# Stepwise mutation of a nanobody against a heavy-metal-associated domain

The target was a heavy-metal-associated domain-containing protein from Alcaligenaceae, possibly a single domain of a longer chain. The site spanned one face of a helix, the loop after it and a neighbouring strand. The binder was a 120-residue nanobody (VHH).

Target sequence: MNTYPQTLTWTVRNLNCSGCASRLLRLLNAQDGVIEARVEVDTKNVELDFDPRRSNPETLRHAIEAGGFAV

Starting nanobody: DVQLVESGGGLVQAGGSLGLSCAASGTISNIKMMGWYRQAPGKQREMVATSPRSGSALYADSAKGRFTISRDNAKNTVYLQMNSLKPEDTAVYYCNYFSAITADNEYDYWGQGTQVTVSS

A model of the two together, with the target as the first chain:
């Protein structure tokens, strides 16, 4: 219900280096409600667990885009 | 008030290996990422390796295949195994813990650094 985490996955089209991936992880881990974030550079996939009482998919997607990443 | 302390640095010949470790002097809540950065004289500090709480670790291209980061979440300790060392790996190595409770309460903890010198 409203206290358990939900998981989101995106492909980030311009995720081309480990330094970029590290910056993306720091950005996501700083967002309100994000519990854990993971990235696989080879597949350009990012996955995160979040608290739906504190955040939502649209807000998190916008934060990724605001950081210069293409989802 | 919490300090990170690196150990394991030193002088090594090219091709050699070193293991670095980092421990906190106290408790840090909600550690999201642990990592290693380095800074050579006259250069900017750069990421070497970083480990999220779960999932794959990230490595700089210069470290990939030679360095391995690992972490012990129960002890809040991070390690860096460095193999096949090259003179260009010479730098001060810093551990970094990134803690975030909310968007407005994020903290970076940095160690004092440990010198790694690789002779040719």
């Amino acid at each position: 219900m409203n206290t358990y985490p939900q998981t989101l996955t995106w492909t980030v089209r311009n995720l081309n280096c480990s330094g970029c991936a590290s910056r993306l992880l720091r950005l996501l881990n700083a967002q309100d409600g994000v519990i854990e974030a993971r990235v696989e550079v080879d597949t350009k996939n990012v996955e995160l667990d979040f608290d739906p009482r504190r955040s939502n998919p649209e807000t998190l997607r916008h934060a990724i885009e605001a950081g210069g990443f293409a989802v | 008030d919490v300090q990170l302390v690196e150990s394991g640095g030193g002088l090594v010949q090219a091709g050699g290996s070193l293991g670095l470790s980092c421990a906190a002097s106290g408790t840090i809540s909600n550690i999201k990422m642990m990592g290693w950065y380095r800074q050579a004289p006259g250069k900017q500090r750069e990421m070497v390796a970083t480990s999220p709480r779960s999932g794959s670790a990230l490595y700089a291209d210069s470290a990939k295949g030679r360095f391995t980061i690992s972490r012990d979440n129960a002890k809040n300790t991070v390690y860096l195994q460095m193999n096949s060392l090259k003179p260009e790996d010479t730098a001060v190595y810093y551990c970094n813990y990134f803690s975030a409770i909310t968007a407005d309460n994020e903290y970076d903890y940095w160690g004092q650094g440990t010198q790694v010198t690789v002779s040719s």

All structures and binding outcomes were computed predictions, not measurements. Residues were numbered sequentially along each chain, without an antibody numbering scheme. Each step mutated the nanobody and was compared with the parent sequence, the best design up to that point.

## 1. L58Q and Y59N

In CDR2, Leu58 rested against target Ala21, Ser22 and Val39, while the backbone of Tyr59 hydrogen-bonded to target Ser18. Replacing them with glutamine and asparagine was predicted to be strongly deleterious. No reliable binding pose emerged. A polar amide may have suited the largely nonpolar patch under Leu58 poorly, but the two mutations could not be separated.

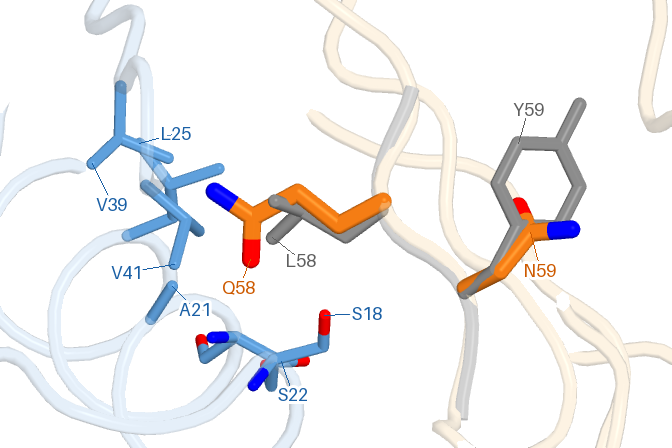
L58Q and Y59N laid onto the earlier pose near target Ser18, Ala21, Ser22 and Val39, with old side chains gray, new ones orange and target residues blue. In every panel, a dashed line is a polar contact in that particular model; the description keeps to bonds found in a majority of the models.

## 2. Y59W and A100Y

Tyr59 bonded to target Ser18 through its backbone, and Ala100 in CDR3 only grazed target Asn29 and Ala30. With both enlarged, the modelled interface deteriorated. Trp59 kept the backbone bond, and Tyr100 merely brushed target Asn29, Ala30 and Asp32. Leu58 and Phe98 picked up contacts with target Leu25 and Ala30, respectively. The contacts did not explain the loss.

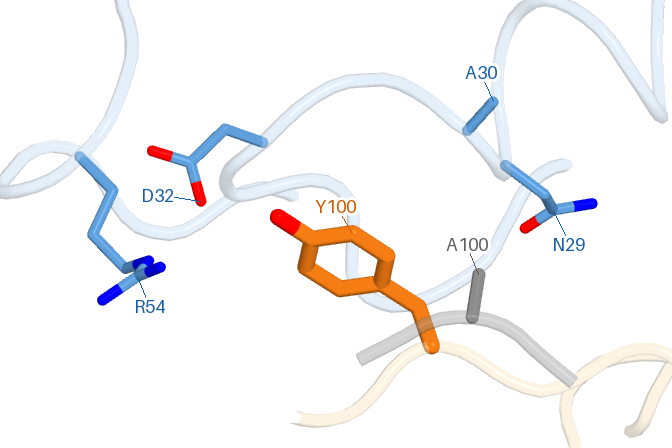
A100Y beside target Asn29, Ala30 and Asp32.

## 3. L58I and D108N

Leu58, over target Ala21, Ser22 and Val39, became isoleucine. Asp108 in CDR3, which formed a salt bridge with target Arg26, became asparagine. The result was a large predicted loss, and the complex could not be modelled with confidence. Asparagine lacks the charge for a salt bridge, and isoleucine branches closer to the backbone than leucine; either change could have been responsible.

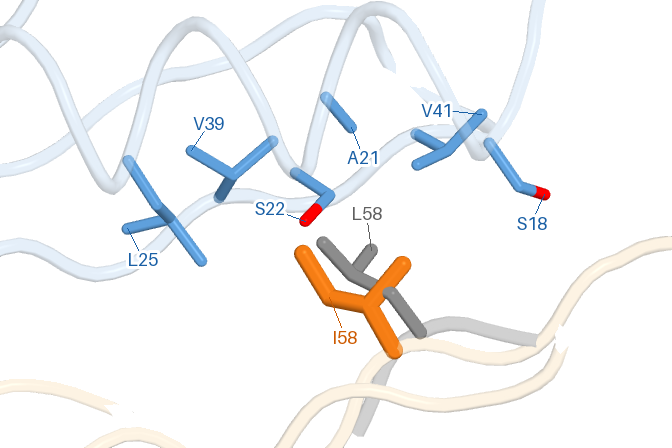
L58I near target Ala21, Ser22, Leu25 and Val39.

## 4. T102N

Thr102 in CDR3 made only glancing contact with target Ala30, Asp32 and Arg54. Asparagine here was predicted to strengthen binding. Asn102 settled against target Asp32, probably because its slightly longer polar side chain could reach this charged loop residue. The variant became the parent sequence.

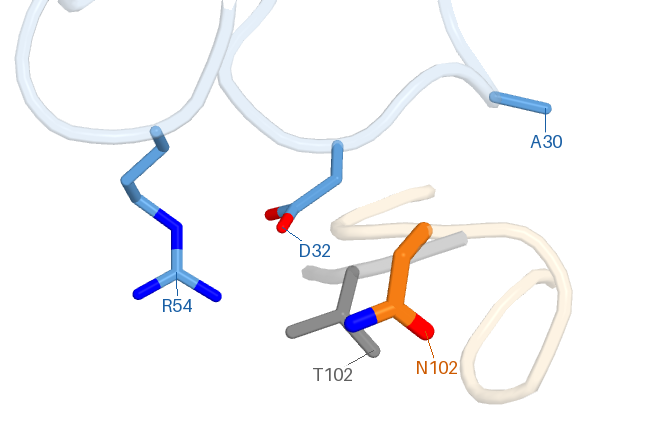
T102N with target Ala30, Asp32 and Arg54.

## 5. G55V

Gly55 in CDR2 lay just within reach of target Arg38. On its mutation to valine, the modelled interface deteriorated sharply. Val55 found no stable partner. Lys32 in CDR1 lost its hydrogen bonds to the backbone of target Asn29 and Val34, and Pro52 left target Leu25, although some new packing appeared on target Leu25 and Ala30. The loop may have needed a backbone conformation that glycine adopts readily and valine resists.

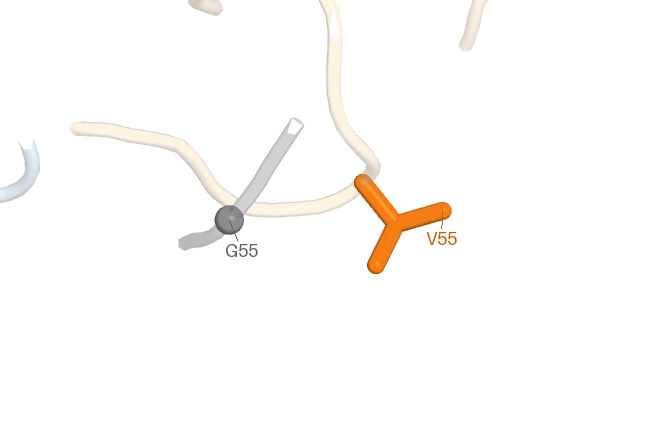
G55V with the old binder laid onto the new pose and no target residue close enough to be drawn.

## 6. F98Y

Phe98 in CDR3 lay against target Arg26. Adding a hydroxyl group was predicted to be neutral. Tyr98 kept this packing and hydrogen-bonded to the Arg26 backbone. Meanwhile, Lys32 exchanged its bond to the backbone of target Asn29 for one to Ile35, and Met33 lost contact with Arg26. Gains and losses appeared to cancel, and Phe98 was retained.

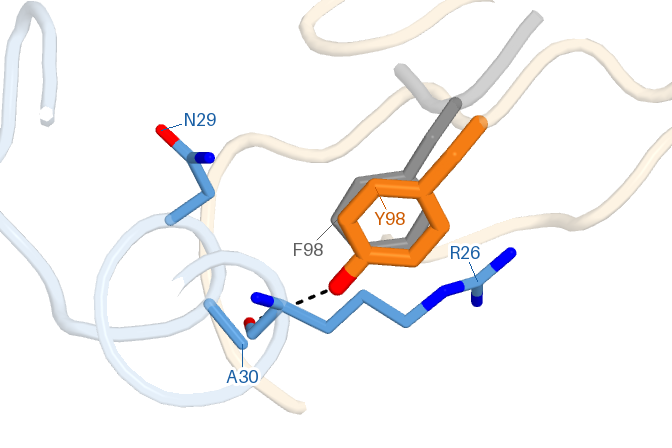
F98Y with target Arg26, Asn29 and Ala30.

## 7. P52W and G55Q

In CDR2, Pro52 sat against target Leu25 and Gly55 skimmed target Arg38. Tryptophan and glutamine in their places were predicted to weaken binding. Trp52 spread over target Ser22, Leu25, Arg26 and Asn29, while Gln55 met Leu25 and Arg38 and bonded to the Val39 backbone. However, binder Lys32 again lost its bonds to the target backbone, and Met33 lost Leu25. The added bulk seemed to displace CDR1 contacts worth more than those it created.

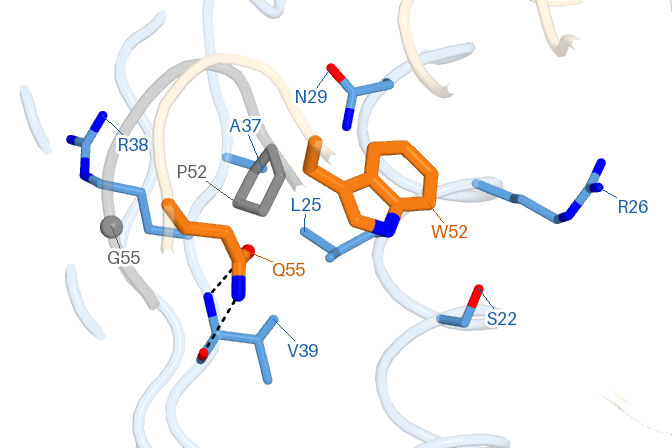
P52W and G55Q among target Ser22, Leu25, Arg26, Asn29, Arg38 and Val39.

## 8. P52T and A103P

Pro52, against target Leu25, became threonine. Ala103 in CDR3, whose backbone hydrogen-bonded to that of target Ala30, became proline. The modelled interface improved, and both mutations entered the parent sequence.

Thr52 contacted and hydrogen-bonded to target Glu36, and Pro103 lay against target Gln31. Binder Ser54 gained a backbone bond to Glu36 but lost its bond to target Arg38, against which Ser56 now rested. Arg53 gave up its salt bridge with Glu36. Small hydroxyl residues may have served this carboxylate well, and proline may have stiffened CDR3, but neither mutation was tested alone.

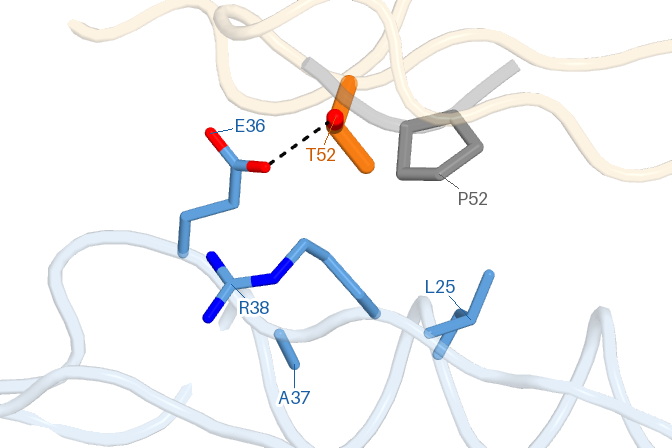
P52T with target Leu25, Glu36, Ala37 and Arg38.

## 9. M33L

Met33 in CDR1 touched Leu25, Arg26 and Asn29 on the target helix. Leucine yielded a predicted gain and was carried forward. Leu33 kept Leu25 and Arg26 but not Asn29, and binder Thr50 also came to rest on Leu25. The shorter, less flexible hydrophobic side chain probably allowed a closer fit around this nonpolar residue.

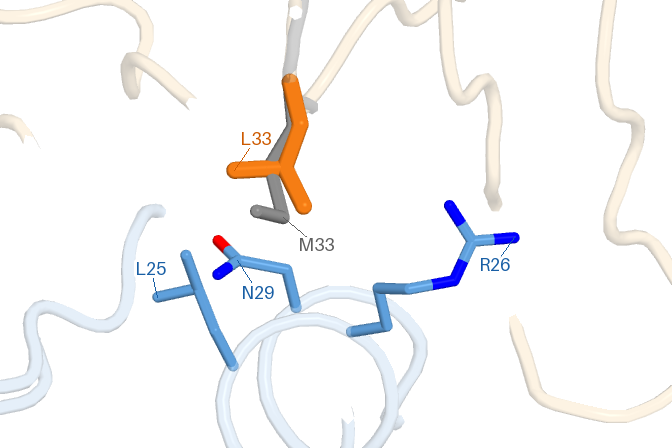
M33L against target Leu25, Arg26 and Asn29.

## 10. T52N

Thr52 touched and hydrogen-bonded to target Glu36. Its replacement by asparagine was predicted to weaken binding severely, and no dependable pose was obtained. Asparagine can also donate hydrogen bonds, so polarity alone was apparently insufficient. Compact shape may have mattered, since the position had accommodated both proline and threonine.

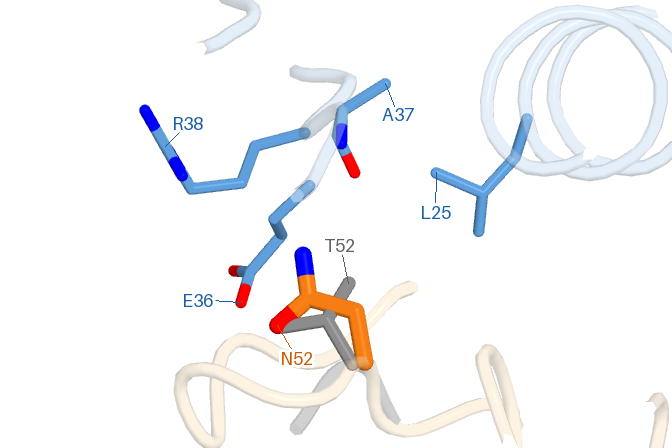
T52N laid onto the earlier pose near target Leu25, Glu36 and Arg38.

## 11. P103S and D108Q

Pro103 rested on target Gln31, and Asp108 paired with target Arg26. Serine and glutamine at these positions caused a large predicted loss. The nanobody adopted a different pose, in which Ser103 had no persistent contact and Gln108 only grazed target Tyr4. Removal of the charge was a plausible cause, as in step 3, although a looser CDR3 could have contributed.

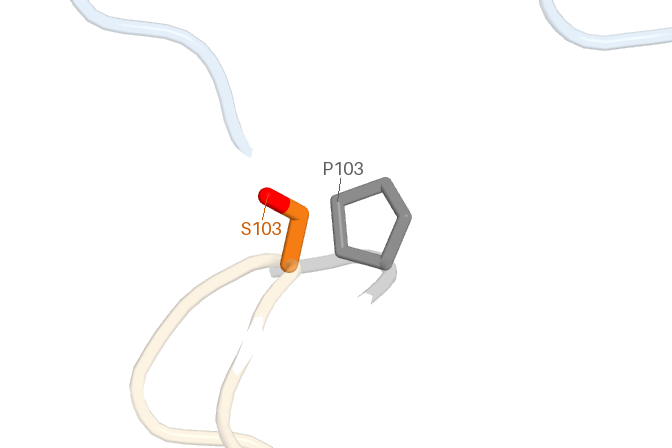
P103S with the old binder laid onto the new pose and no target residue near enough to be drawn.

## 12. I101Y and P103V

Ile101 in CDR3 lightly touched target Ala30, Gln31 and Asp32, and Pro103 lay against Gln31. With tyrosine and valine substituted, the modelled interface was essentially unchanged, and the parent sequence stood. Tyr101 remained peripheral. Val103 lay against target Ala30 and restored the backbone hydrogen bond that proline, lacking an amide hydrogen, cannot donate. Proline therefore seemed not to be essential here.

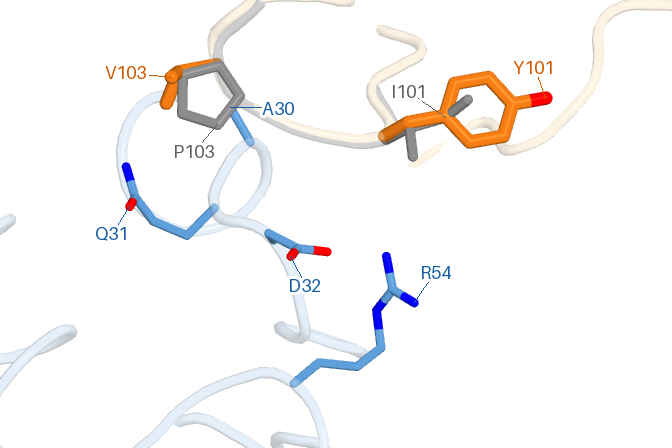
P103V and I101Y beside target Ala30, Gln31 and Asp32.

## 13. L58K and F98S

Leu58 now covered target Ala21, Ser22 and Leu25, and Phe98 covered target Arg26 and Ala30. Mutating them to lysine and serine was predicted to be highly deleterious. The model gave no trustworthy pose. One mutation introduced a charge at a largely nonpolar patch and the other removed an aromatic ring, so either could have undermined packing along the helix.

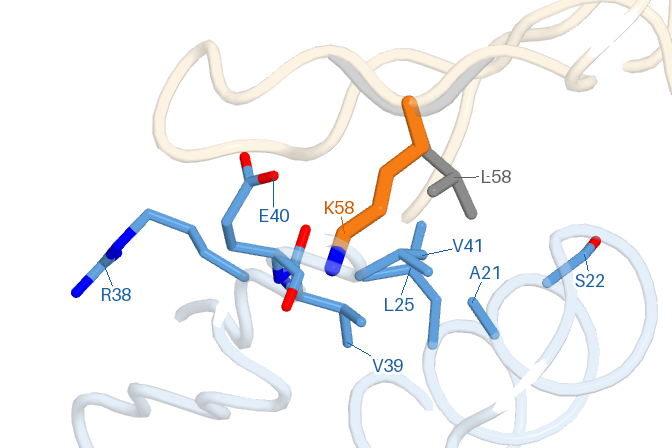
L58K laid onto the earlier pose near target Ala21, Ser22, Leu25 and Val39.

## 14. R53N

Arg53 in CDR2 had retained only marginal contact with target Glu36. Asparagine was predicted to be neutral and was not adopted. Asn53 was equally marginal, while binder Tyr37 gained a hydrogen bond to target Arg26. With the salt bridge gone since step 8, the positive charge probably had little left to contribute.

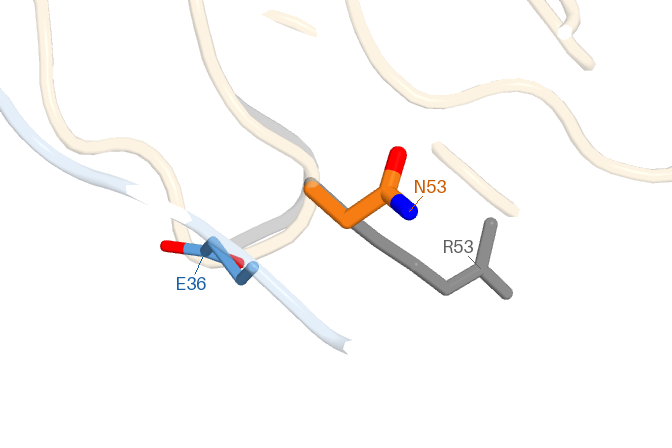
R53N beside target Glu36.

## 15. L58F

Leu58, on target Ala21, Ser22 and Leu25, was changed to phenylalanine. The modelled interface deteriorated. Phe58 kept Ala21 and Ser22 and reached target Ser18 and Val41, but lost Leu25, and framework Met47 lost its contact with Ser18. The ring seemed to crowd its neighbour, suggesting that this patch required a particular shape as well as hydrophobicity.

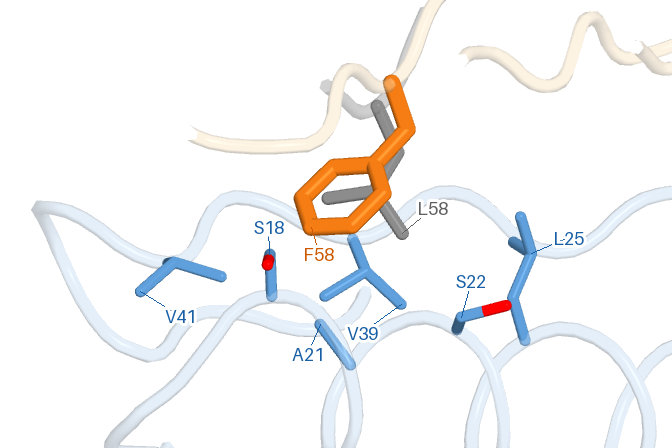
L58F among target Ser18, Ala21, Ser22, Leu25 and Val41.

## 16. D108W

Asp108, the salt-bridge partner of target Arg26, became tryptophan. This was predicted to weaken binding. Trp108 lay against Arg26, and binder Tyr37 formed a hydrogen bond to the same residue. Together these apparently fell short of the lost charge pair, consistent with the losses when other uncharged residues occupied position 108 in steps 3 and 11.

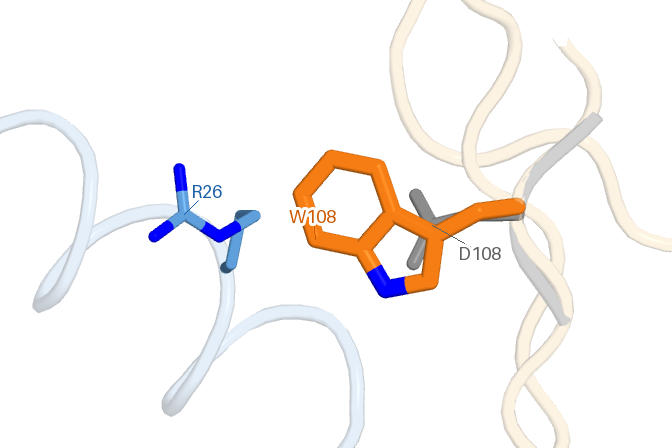
D108W with target Arg26.

## 17. Y59F

Tyr59 by now only brushed target Ser18. Removing its hydroxyl group produced neither a predicted gain nor a loss, and tyrosine was kept. Phe59 made the same faint contact. The hydroxyl was probably dispensable, as even the earlier bond to Ser18 had come from the backbone.

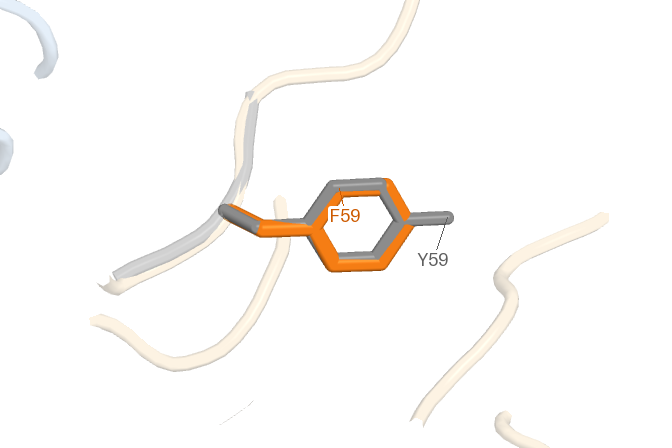
Y59F, with no target residue close enough to be drawn.

## 18. E106L

Glu106 in CDR3 rested against target Ala30. Leucine left predicted binding about the same and was not carried forward. Leu106 kept the contact, although Asn102 lost its backbone hydrogen bond with Ala30. The small nonpolar alanine offered no charge to pair with, which may explain why either side chain served.

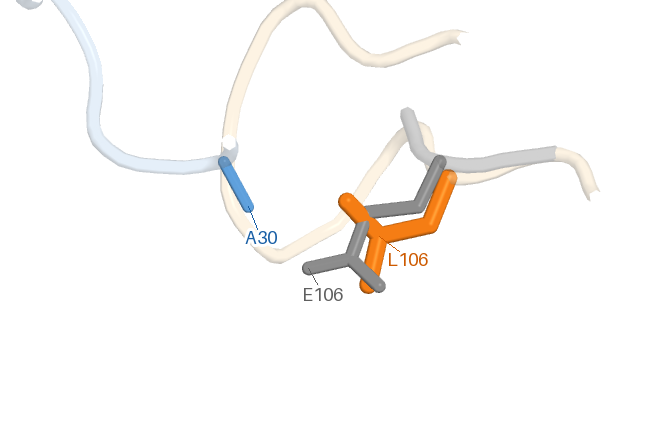
E106L against target Ala30.

## 19. S54T and F98V

Ser54 in CDR2 hydrogen-bonded to target Glu36 through both backbone and side chain, and Phe98 lay on target Arg26 and Ala30. Threonine and valine in their places brought a large predicted loss. Thr54 preserved both bonds and added packing, whereas Val98 scarcely reached Arg26. Binder Lys32 stopped packing against target Asn29, and Asn102 lost Ala30 and Asp32, though Pro103 gained Asp32. These changes pointed to the missing aromatic ring, without isolating it.

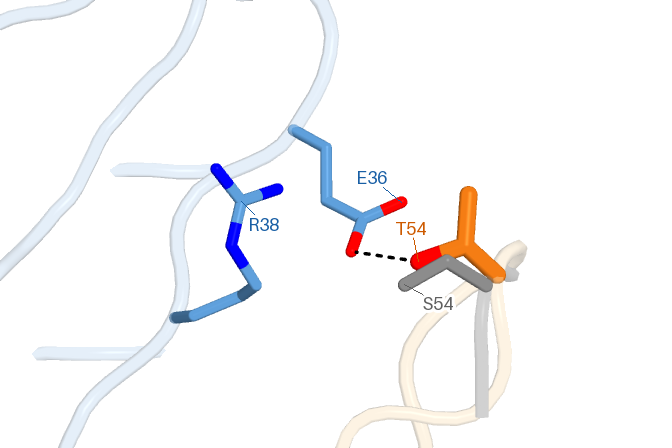
S54T with target Glu36 and Arg38.

## The best design

The best design was the parent sequence established in step 9, carrying M33L, P52T, T102N and A103P. It was predicted to bind far better than the starting nanobody, and its interface was modelled with confidence.

Final nanobody: DVQLVESGGGLVQAGGSLGLSCAASGTISNIKLMGWYRQAPGKQREMVATSTRSGSALYADSAKGRFTISRDNAKNTVYLQMNSLKPEDTAVYYCNYFSAINPDNEYDYWGQGTQVTVSS

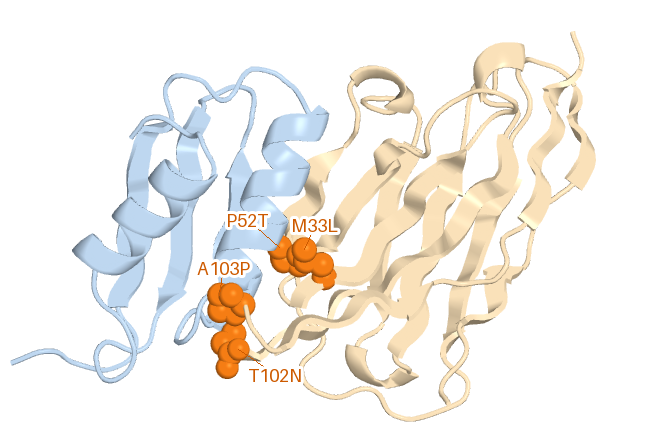
The whole final complex, with the target pale blue, the binder pale orange and side chains that differ from the start shown as orange spheres.

## What the predictions favored for this target

Along the target helix, the predictions favored well-fitted hydrophobic side chains. Binder Leu33, Thr50 and Leu58 converged on target Leu25, with Leu58 also covering Ala21 and Ser22 and binder Met47 meeting Ser18 and Ser22. Leucine outperformed methionine at position 33 and phenylalanine at 58. Target Arg26 was best served by a negative charge at binder position 108 and an aromatic ring, phenylalanine or tyrosine, at 98.

On the target strand, small hydroxyl residues at binder positions 52 and 54 supplied hydrogen bonds to Glu36, with glycine retained at 55. Binder Lys32 bonded to the backbone of target Asn29 and Val34, and Asn102 engaged target Ala30 and Asp32. Framework Lys64 formed a salt bridge with target Asp42, though neither lysine was mutated. Positions 53, 59, 101, 103 and 106 each tolerated a substitution with little predicted effect.

The predictions argued against removing the charge at 108 and against placing asparagine at 52 or valine at 55. On the weaker evidence of paired mutations, they also disfavored polar residues at 58, small residues at 98 and CDR2 bulk that displaced CDR1. Additional contacts did not reliably improve the modelled interface when they came at the expense of existing ones.